Reading the interface of a minibinder against a ketopantoate reductase domain

The starting design is a 67-residue minibinder that lays two helices against a bacterial ketopantoate reductase C-terminal domain-containing protein. All structures and binding effects described here are computed, and none is measured.

Target sequence: MRQIVAAFKSAGFPVAISPNMEAWLKTHVAEVSPVANALYLAGGDNYRLARTRDGLVLMVRAIREGYQVLRALGVPITPANHKVFDWIPEPILVALMRRLLNTKTAEIEIAGHANAARDEMKQIADEFRALARTTSVPTPAMDRLYTYIDPAVPPLSEGSAQISPSWRSV

Starting binder sequence: SVAMEDLQEILEAAKDIVKKWMKENGLDDLDEDVKEEIIRKVLPMVKFFFIYLAGMPHFSEILKKYS

In silico complex, binder last:
């Protein structure tokens, strides 16, 4: 556990000191996996994802599903300020994530890594979904995003907007 | 750096998005301290998501060592 925290710090990550490294890692998987899989839904292009509302809505919903899985397992969301994600209405989260993805940094670091490491993203998604299956939490958005890891599955049409974000946080 | 410039721009945009949300949903009448508290809770979450997602290559290396 301490070796993992030290490795993050040595790589320059701002790591909040956490007595529960397992919770920290699982929380980050719950966030990273939906973002990577939404990129595959958008053809590996973060700018295309930012223009594709359905991908953004599914990403936000999948992150929330992952948090519910962790809660059902007794794993605290770590660090705790990430719980603010549950308080914000979906249209606002979609707008925030759209702006975050519409950057050069997202192109280089997020999309660049996800496109180079598809097998790793599949392994991460497989492991998290195995955790989810030990709970009764439904994960339809996570499951739909997962299908786009398979390169034979065509990306969603650019700008696809069949899913409306909900103002209700249920 | 490009990442720090992007982060500054994201945080300014996030303030504007949240302020527009509050105005459009009848929250603009709240005490200024309460409105400022909402922004103060949202901005750190946006910052940490950006930093953690931008560090995805390093996170993947760590997972490989400890998986």
């Amino acid at each position: 556990m301490r070796q993992i925290v030290a490795a993050f710090k040595s790589a320059g990550f701002p790591v909040a000191i956490s007595p529960n490294m397992e919770a920290w890692l699982k929380t980050h998987v719950a966030e990273v996996s939906p973002v990577a899989n939404a990129l595959y839904l958008a053809g590996g292009d973060n700018y295309r994802l930012a223009r594709t509302r359905d991908g953004l809505v599914l990403m936000v919903r999948a992150i929330r599903e992952g948090y519910q899985v962790l809660r059902a397992l007794g794993v605290p969301i770590t660090p705790a300020n990430h719980k603010v994600f549950d308080w914000i209405p979906e249209p606002i989260l979609v707008a925030l994530m759209r702006r975050l993805l519409n950057t050069k940094t997202a192109e280089i670091e997020i999309a660049g890594h996800a496109n180079a490491a598809r097998d790793e993203m599949k392994q991460i998604a497989d492991e998290f979904r195995a955790l989810a299956r030990t709970t009764s939490v439904p994960t339809p958005a996570m499951d739909r995003l997962y299908t786009y890891i398979d390169p034979a599955v065509p990306p969603l049409s650019e700008g696809s907007a069949q899913i409306s974000p909900s103002w209700r946080s249920v | 750096s490009v990442a720090m410039e992007d982060l500054q721009e994201i945080l300014e945009a996030a303030k504007d998005i949240v302020k527009k949300w509050m105005k459009e949903n009848g929250l603009d009448d709240l005490d200024e301290d309460v409105k400022e508290e909402i922004i103060r809770k949202v901005l750190p979450m946006v910052k940490f998501f950006f930093i953690y997602l931008a560090g995805m290559p390093h996170f993947s290396e760590i997972l490989k060592k400890y998986s």

The binder's first helix runs along the target from T105 and K104, past R99 and L96, to I92 and W167. Its second helix crosses from target W87 and H82, over H28 and V32, to H113 and E120. The contacts are largely nonpolar, with salt bridges from binder E9 to target R99 and from binder K64 to target E120. Each variant edits the running best, which at first is the starting design.

1. Binder A3, in the first helix, only grazes target T105. Were the binder to carry A3→H, how would it fare against the running best? Result: Likely on par, so the edit is dropped. Histidine rests against target T105, and binder A54 gains contact with target E109, but the added contact brings no predicted benefit.

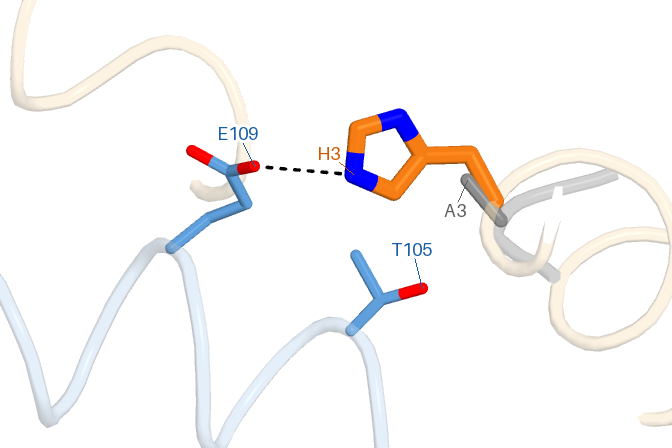
A3→H beside target T105 and E109, with the old side chain gray, the new one orange and target residues blue. In every panel, a dashed line is a polar contact in that particular model; the text follows the consensus of the predictions, so the two can differ.

2. Binder A14, in the first helix, lightly brushes target L96. After A14→W, does the binder attach better than before? Result: No, it is predicted to attach far less well, and the edit is discarded. The variant has no reliable modelled placement. Alanine probably occupies a tight space that cannot take a much larger side chain.

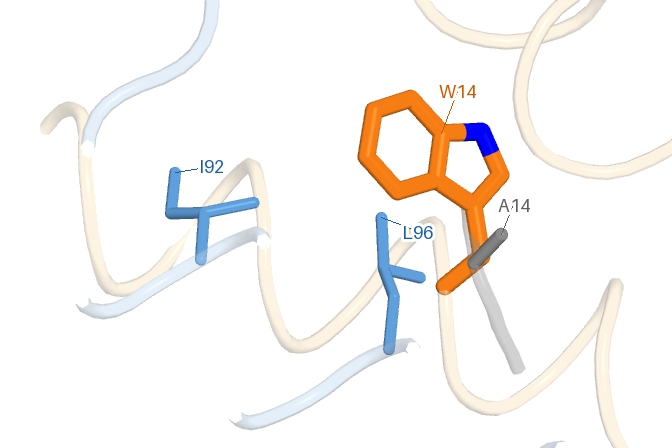
A14→W near target I92 and L96.

3. Binder D6, in the first helix, lies against target T103 and T105 and hydrogen-bonds to T105, including its backbone. Would D6→Y count as an affinity-maturing edit? Result: No, predicted affinity erodes sharply, and D6 stays. The complex can no longer be modelled with confidence. A bulky phenol presumably cannot reproduce the short-range hydrogen bonds of a compact carboxylate.

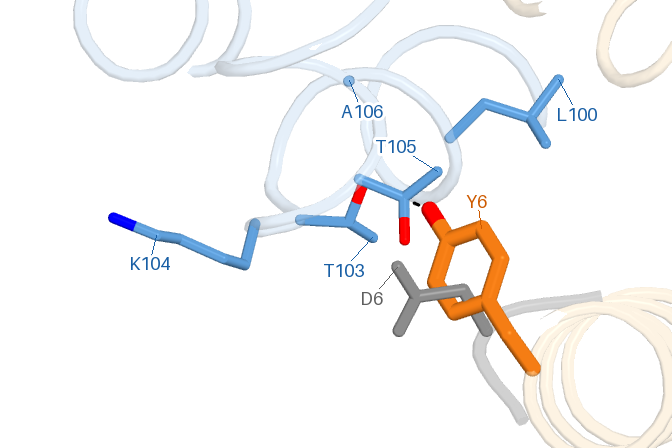
D6→Y beside target T103, K104 and T105.

4. Binder V2, at the start of the first helix, touches target K104. Does V2→Q favour or disfavour binding? Result: In the prediction it does neither, and V2 stays. Glutamine keeps the contact. Elsewhere, binder Y52 gains packing and a hydrogen bond with target W24, while binder F59 loses target V32. This end position seems to accept a polar side chain as readily as a nonpolar one.

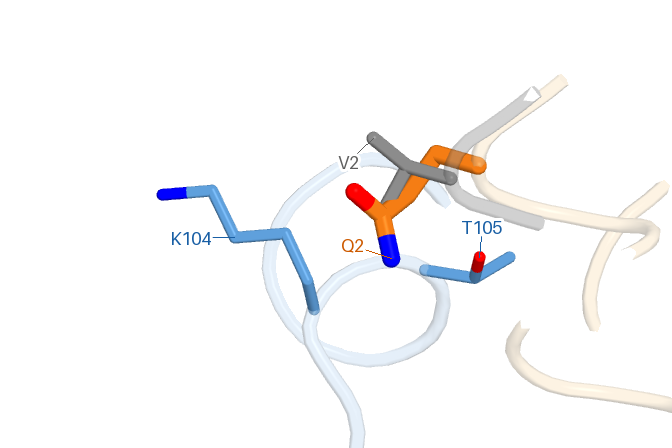
V2→Q beside target K104 and T105.

5. Binder W21, late in the first helix, spans target P89, I92 and W167. Does W21→L help or hurt? Result: It is predicted to hurt, so W21 stays. Leucine reaches only I92, while binder I17 loses target A95 and binder L53 loses target V32. The broad indole ring appears to cover a nonpolar patch too wide for leucine.

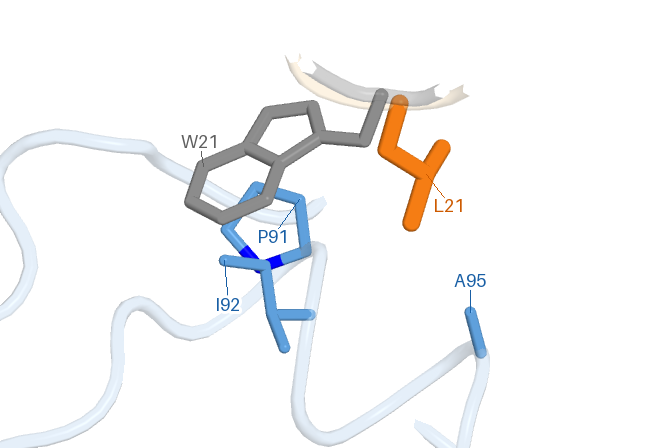
W21→L near target P91, I92 and A95, with the old binder laid onto the new pose.

6. Binder F48, in the second helix, rests on target N81. With F48→Y, how would the binder compare with the running best? Result: Likely level with it, and the edit is not kept. Tyrosine touches target H82 as well as N81, and binder Y52 picks up target W24. The hydroxyl seems to be tolerated among these polar neighbours without adding much.

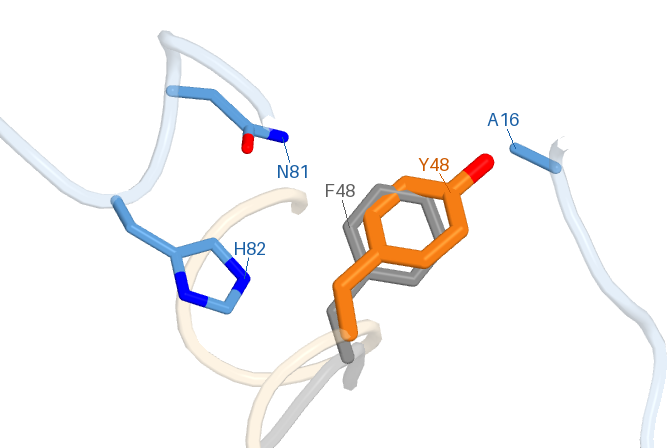
F48→Y beside target N81 and H82.

7. Binder A54, in the second helix, makes faint contact with target T105, E109 and I110. Does the binder hold the target better after A54→Y? Result: No, its predicted hold is far weaker, and A54 stays. No dependable bound arrangement emerges. Faint contact need not mean spare room: these neighbours probably enclose the methyl group too closely to admit a ring.

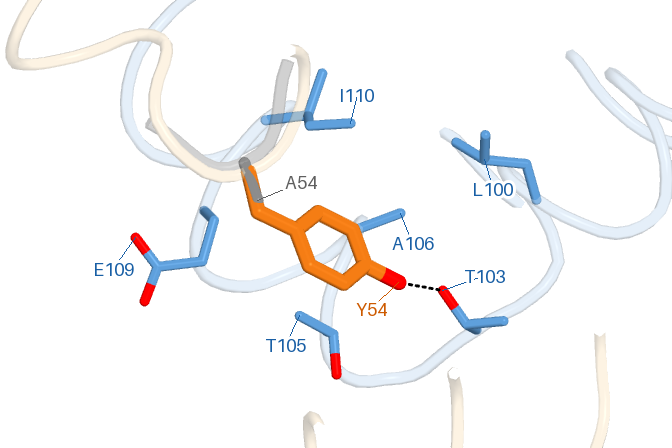
A54→Y among target T105, E109 and I110.

8. Binder A14 brushes target L96, while binder F49, midway along the second helix, sits among target E31, H82, F85 and M97. Would A14→Y with F49→W mature affinity? Result: No, predicted affinity falls steeply, and both are discarded. How this variant would sit is uncertain. The ring at binder position 14 could explain the loss alone, as tryptophan there suggests, so F49→W cannot be judged separately.

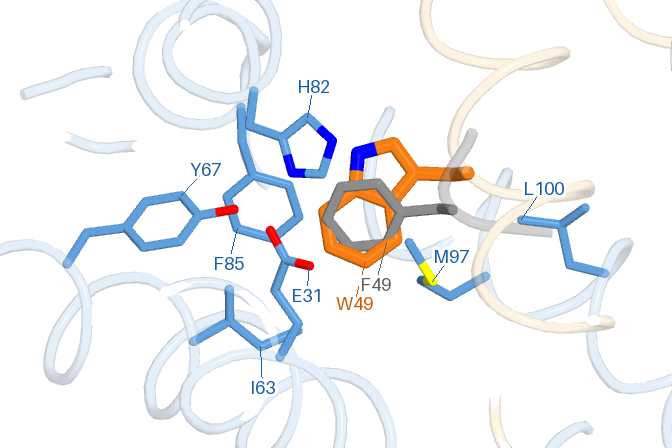
F49→W among target E31, H82, F85 and M97.

9. Binder A14 lies next to target L96, and binder F50, in the second helix, presses against target L100 and T105. Do A14→D and F50→M together favour or disfavour binding? Result: They strongly disfavour predicted binding, and neither is kept. The variant finds no convincing position on the target. A charge beside a leucine may be costly, and so may the loss of the F50 ring, but the pair does not separate these effects.

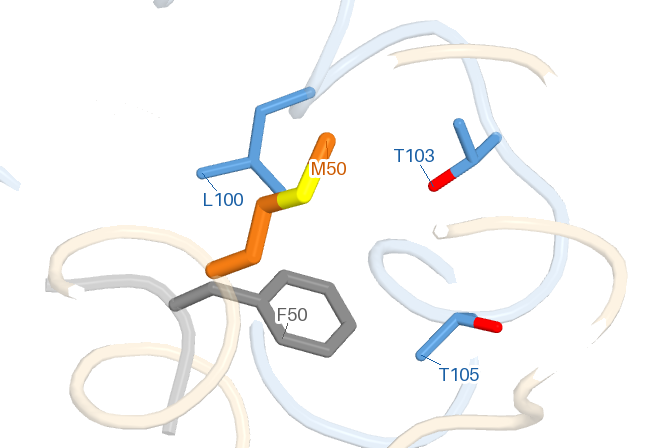
F50→M near target L100, T103 and T105.

10. In the second helix, binder K41 lies against target W87 and binder F48 against target N81. Do K41→E and F48→R help or hurt? Result: Neither, by prediction, so both are dropped. Glutamate still touches W87, while arginine hydrogen-bonds to N81 and touches target H82. Binder Y52 gains a hydrogen bond to target W24, but binder K64 loses its packing and salt bridge with target E120, and binder I62 loses target I4. Gains and losses may cancel.

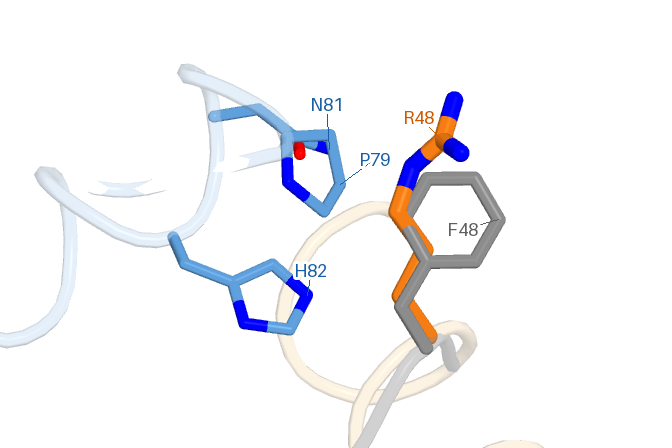
F48→R beside target P79, N81 and H82.

11. Binder K41 again starts against target W87. Were the binder to carry K41→R alone, how would it fare? Result: Likely about as well as the running best, which stands. Arginine keeps the contact, and binder M45 adds one with target F85. Since glutamate also reaches W87, the contact probably relies on the side chain's carbon stem more than its charge.

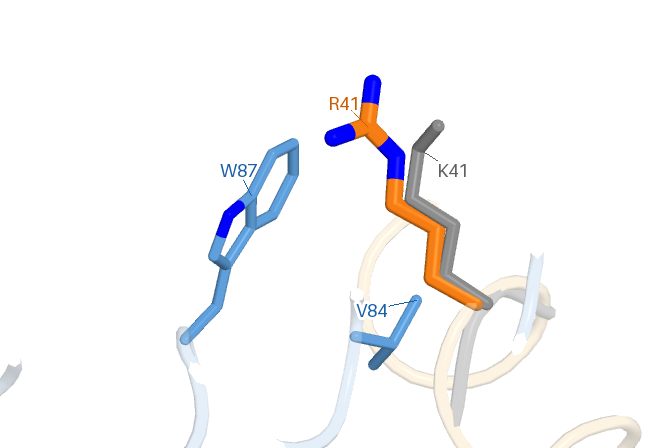
K41→R beside target V84 and W87.

12. Binder Y52, in the second helix, lies against target H28 and H82 and hydrogen-bonds to the backbone of target P14. After Y52→S, does the binder attach better? Result: Yes, it is predicted to attach far better, and this variant becomes the running best. Serine gives up the P14 and H82 contacts and hydrogen-bonds to H28. A plausible reading is that the ring crowded a polar site, whereas a short hydroxyl side chain lets the helix settle while still finding a partner.

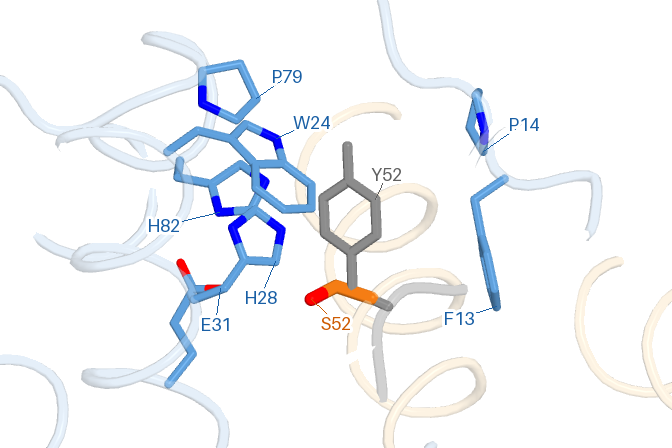
Y52→S among target P14, H28, E31 and H82.

13. In the first helix, binder A14 grazes target L96, and binder I17 covers target A95 and L96. Would A14→D with I17→L be affinity-maturing? Result: No, predicted affinity drops heavily, and both are discarded. The modelled placement becomes unreliable. Aspartate is the likelier cause, since every replacement of A14 so far accompanies a large loss, though I17→L is not tested alone.

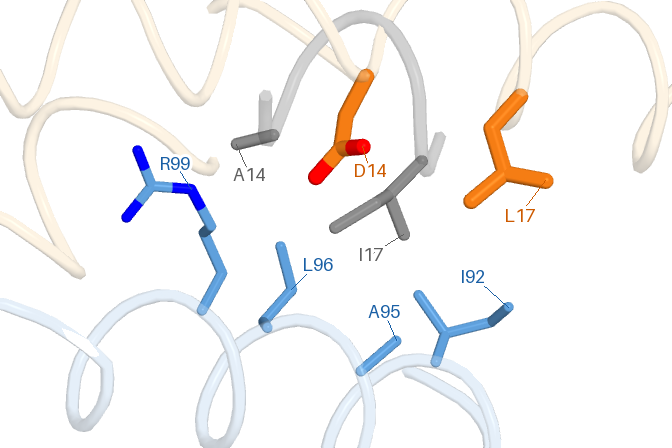
I17→L and A14→D near target I92, A95, L96 and R99, with the variant laid onto the earlier design's pose.

14. In the second helix, binder I51 touches target P14, while binder E61 has no consistent target partner. Do I51→F and E61→S favour or disfavour binding? Result: They disfavour it in the prediction, and neither is kept. Phenylalanine makes no lasting target contact, and serine only skims target E120. Losing the P14 contact may matter, as may serine's weaker tendency to form a helix, but neither edit is isolated.

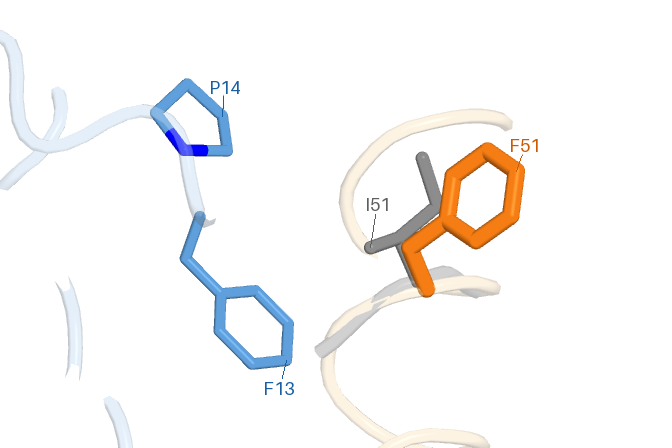
I51→F near target F13 and P14.

15. In the running best, binder F49 nestles among target E31, I63, F85 and M97. Does F49→G help or hurt? Result: It is predicted to hurt greatly, and the edit is dropped. No trustworthy complex is obtained. Glycine probably leaves a largely nonpolar pocket empty and also loosens the helix.

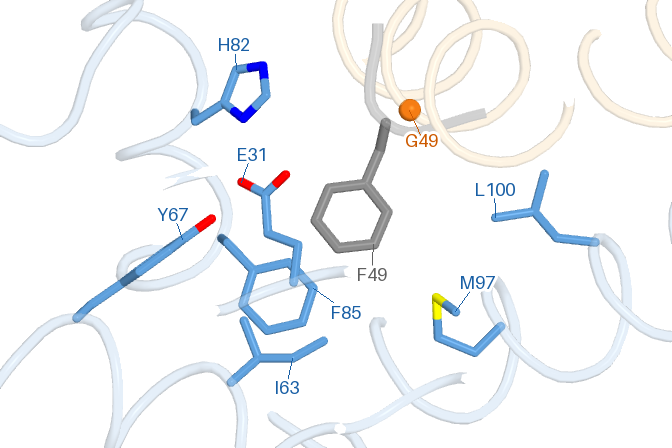
F49→G among target E31, I63, F85 and M97.

16. In the second helix, binder M45 touches target V84 and F85, and binder Y66 touches target I4. With M45→F and Y66→F, how would the binder compare with the running best? Result: Likely worse, so both are discarded. F45 reaches target H82 and I88 as well as V84 and F85, and F66 keeps I4. The contacts do not explain the loss, and either edit could be responsible.

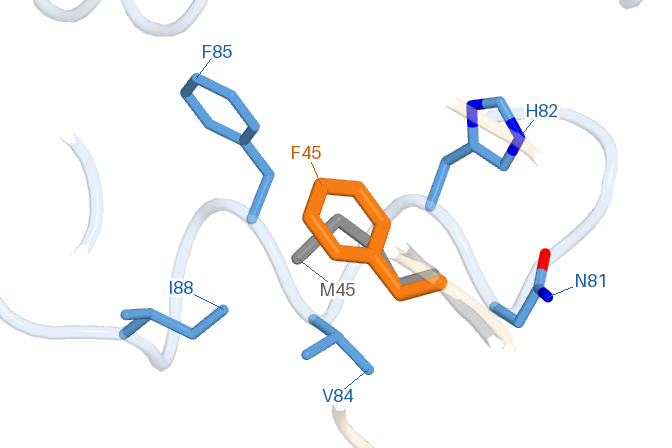
M45→F among target H82, V84, F85 and I88.

17. Binder F48 now only brushes target N81 and H82, while binder F49 contacts target E31, I63, F85 and M97. After F48→S and F49→M, does the binder attach better? Result: Yes, it is predicted to attach better, and both edits join S52 in the running best. S48 touches and hydrogen-bonds to H82, and M49 lies against E31, H82 and F85. Binder M45 gains target N81 and H82, and binder S52 gains a hydrogen bond to target E31. Slimmer side chains may let the helix fit more closely while methionine keeps the pocket occupied, though the credit belongs to the pair.

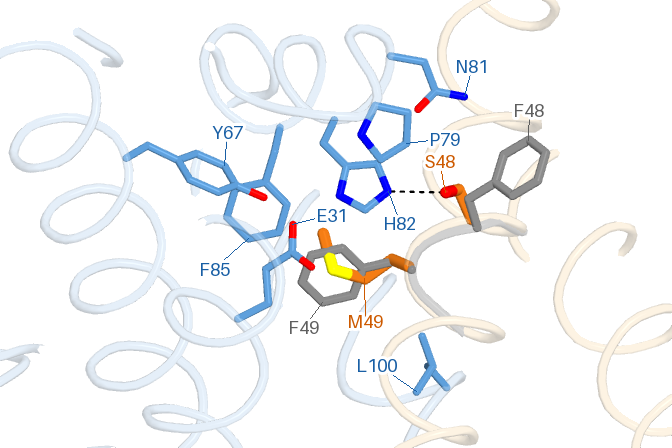
F49→M and F48→S among target E31, N81, H82 and F85.

18. In the second helix, binder K41 now just grazes target V84 and W87, and binder L63 rests on target I124. Would K41→Q with L63→R mature affinity? Result: No, predicted affinity stays flat, and neither is kept. Glutamine lies against W87 and arginine retains I124. Binder S48 loses its packing with target H82, and hydrogen bonds disappear between binder S52 and target E31 and between binder S60 and target H113. The contacts do not show why these losses cost so little.

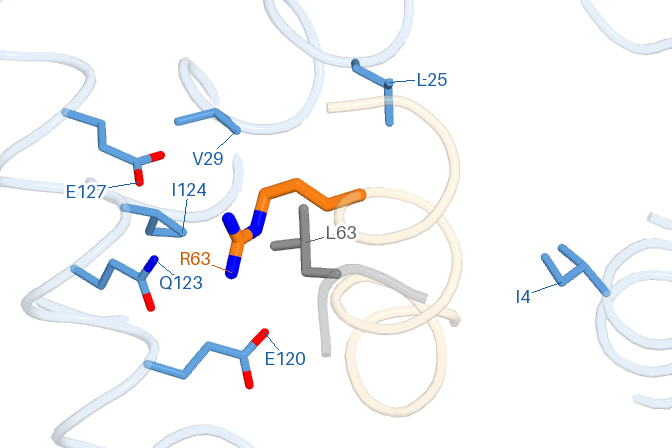
L63→R near target E120, Q123, I124 and E127.

19. Binder V2 still touches target K104. Does V2→Q favour or disfavour binding in the current running best? Result: It is predicted to do neither, and V2 stays. Glutamine keeps the contact, while binder D6 loses a hydrogen bond to the backbone of target K104. As before, this position seems largely indifferent to the exchange.

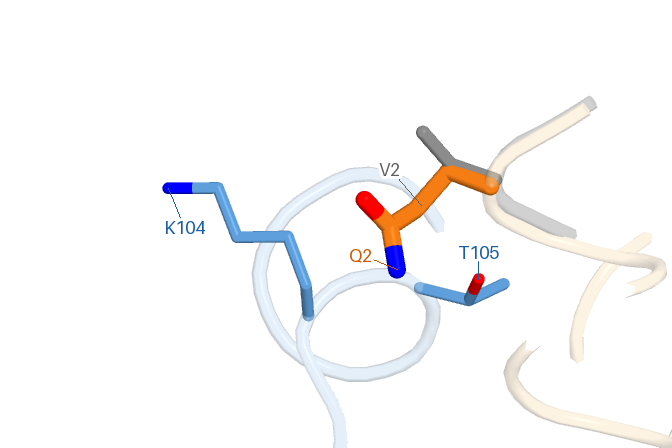
V2→Q next to target K104 and T105.

The overall best is variant 17, which carries F48→S, F49→M and Y52→S. It is predicted to bind far better than the starting design, and its interface is modelled with confidence.

Final binder sequence: SVAMEDLQEILEAAKDIVKKWMKENGLDDLDEDVKEEIIRKVLPMVKSMFISLAGMPHFSEILKKYS

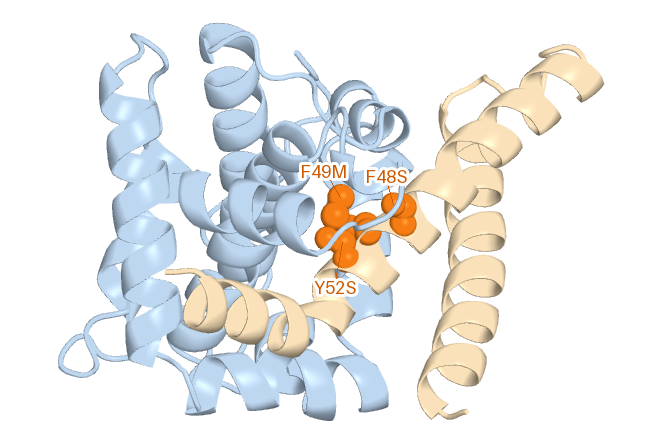
The final complex, with the target pale blue, the binder pale orange and side chains that differ from the start as orange spheres.

What does this target want from a binder? Facing target H28, E31 and H82, the predictions favour small hydrogen-bonding side chains: most clearly serine at binder position 52, and also serine at 48 when paired with methionine at 49. Position 49 appears to need a substantial nonpolar side chain against target F85, so glycine is best avoided. Along the first helix, the predictions favour aspartate at binder position 6 for hydrogen bonds around target T105, and broad tryptophan at 21 over target P89, I92 and W167.

Binder I10, I17, M45, F50, L53, M56 and F59 supply further nonpolar contact, and binder E9, S60 and K64 pair with target R99, H113 and E120, though none of these is edited alone. Binder positions 2, 3 and 41 tolerate the edits tried without predicted gain. Above all, the predictions favour keeping alanine at binder positions 14 and 54, avoiding large rings at both and probably a negative charge at 14. On this target, a close fit appears to count for more than added bulk.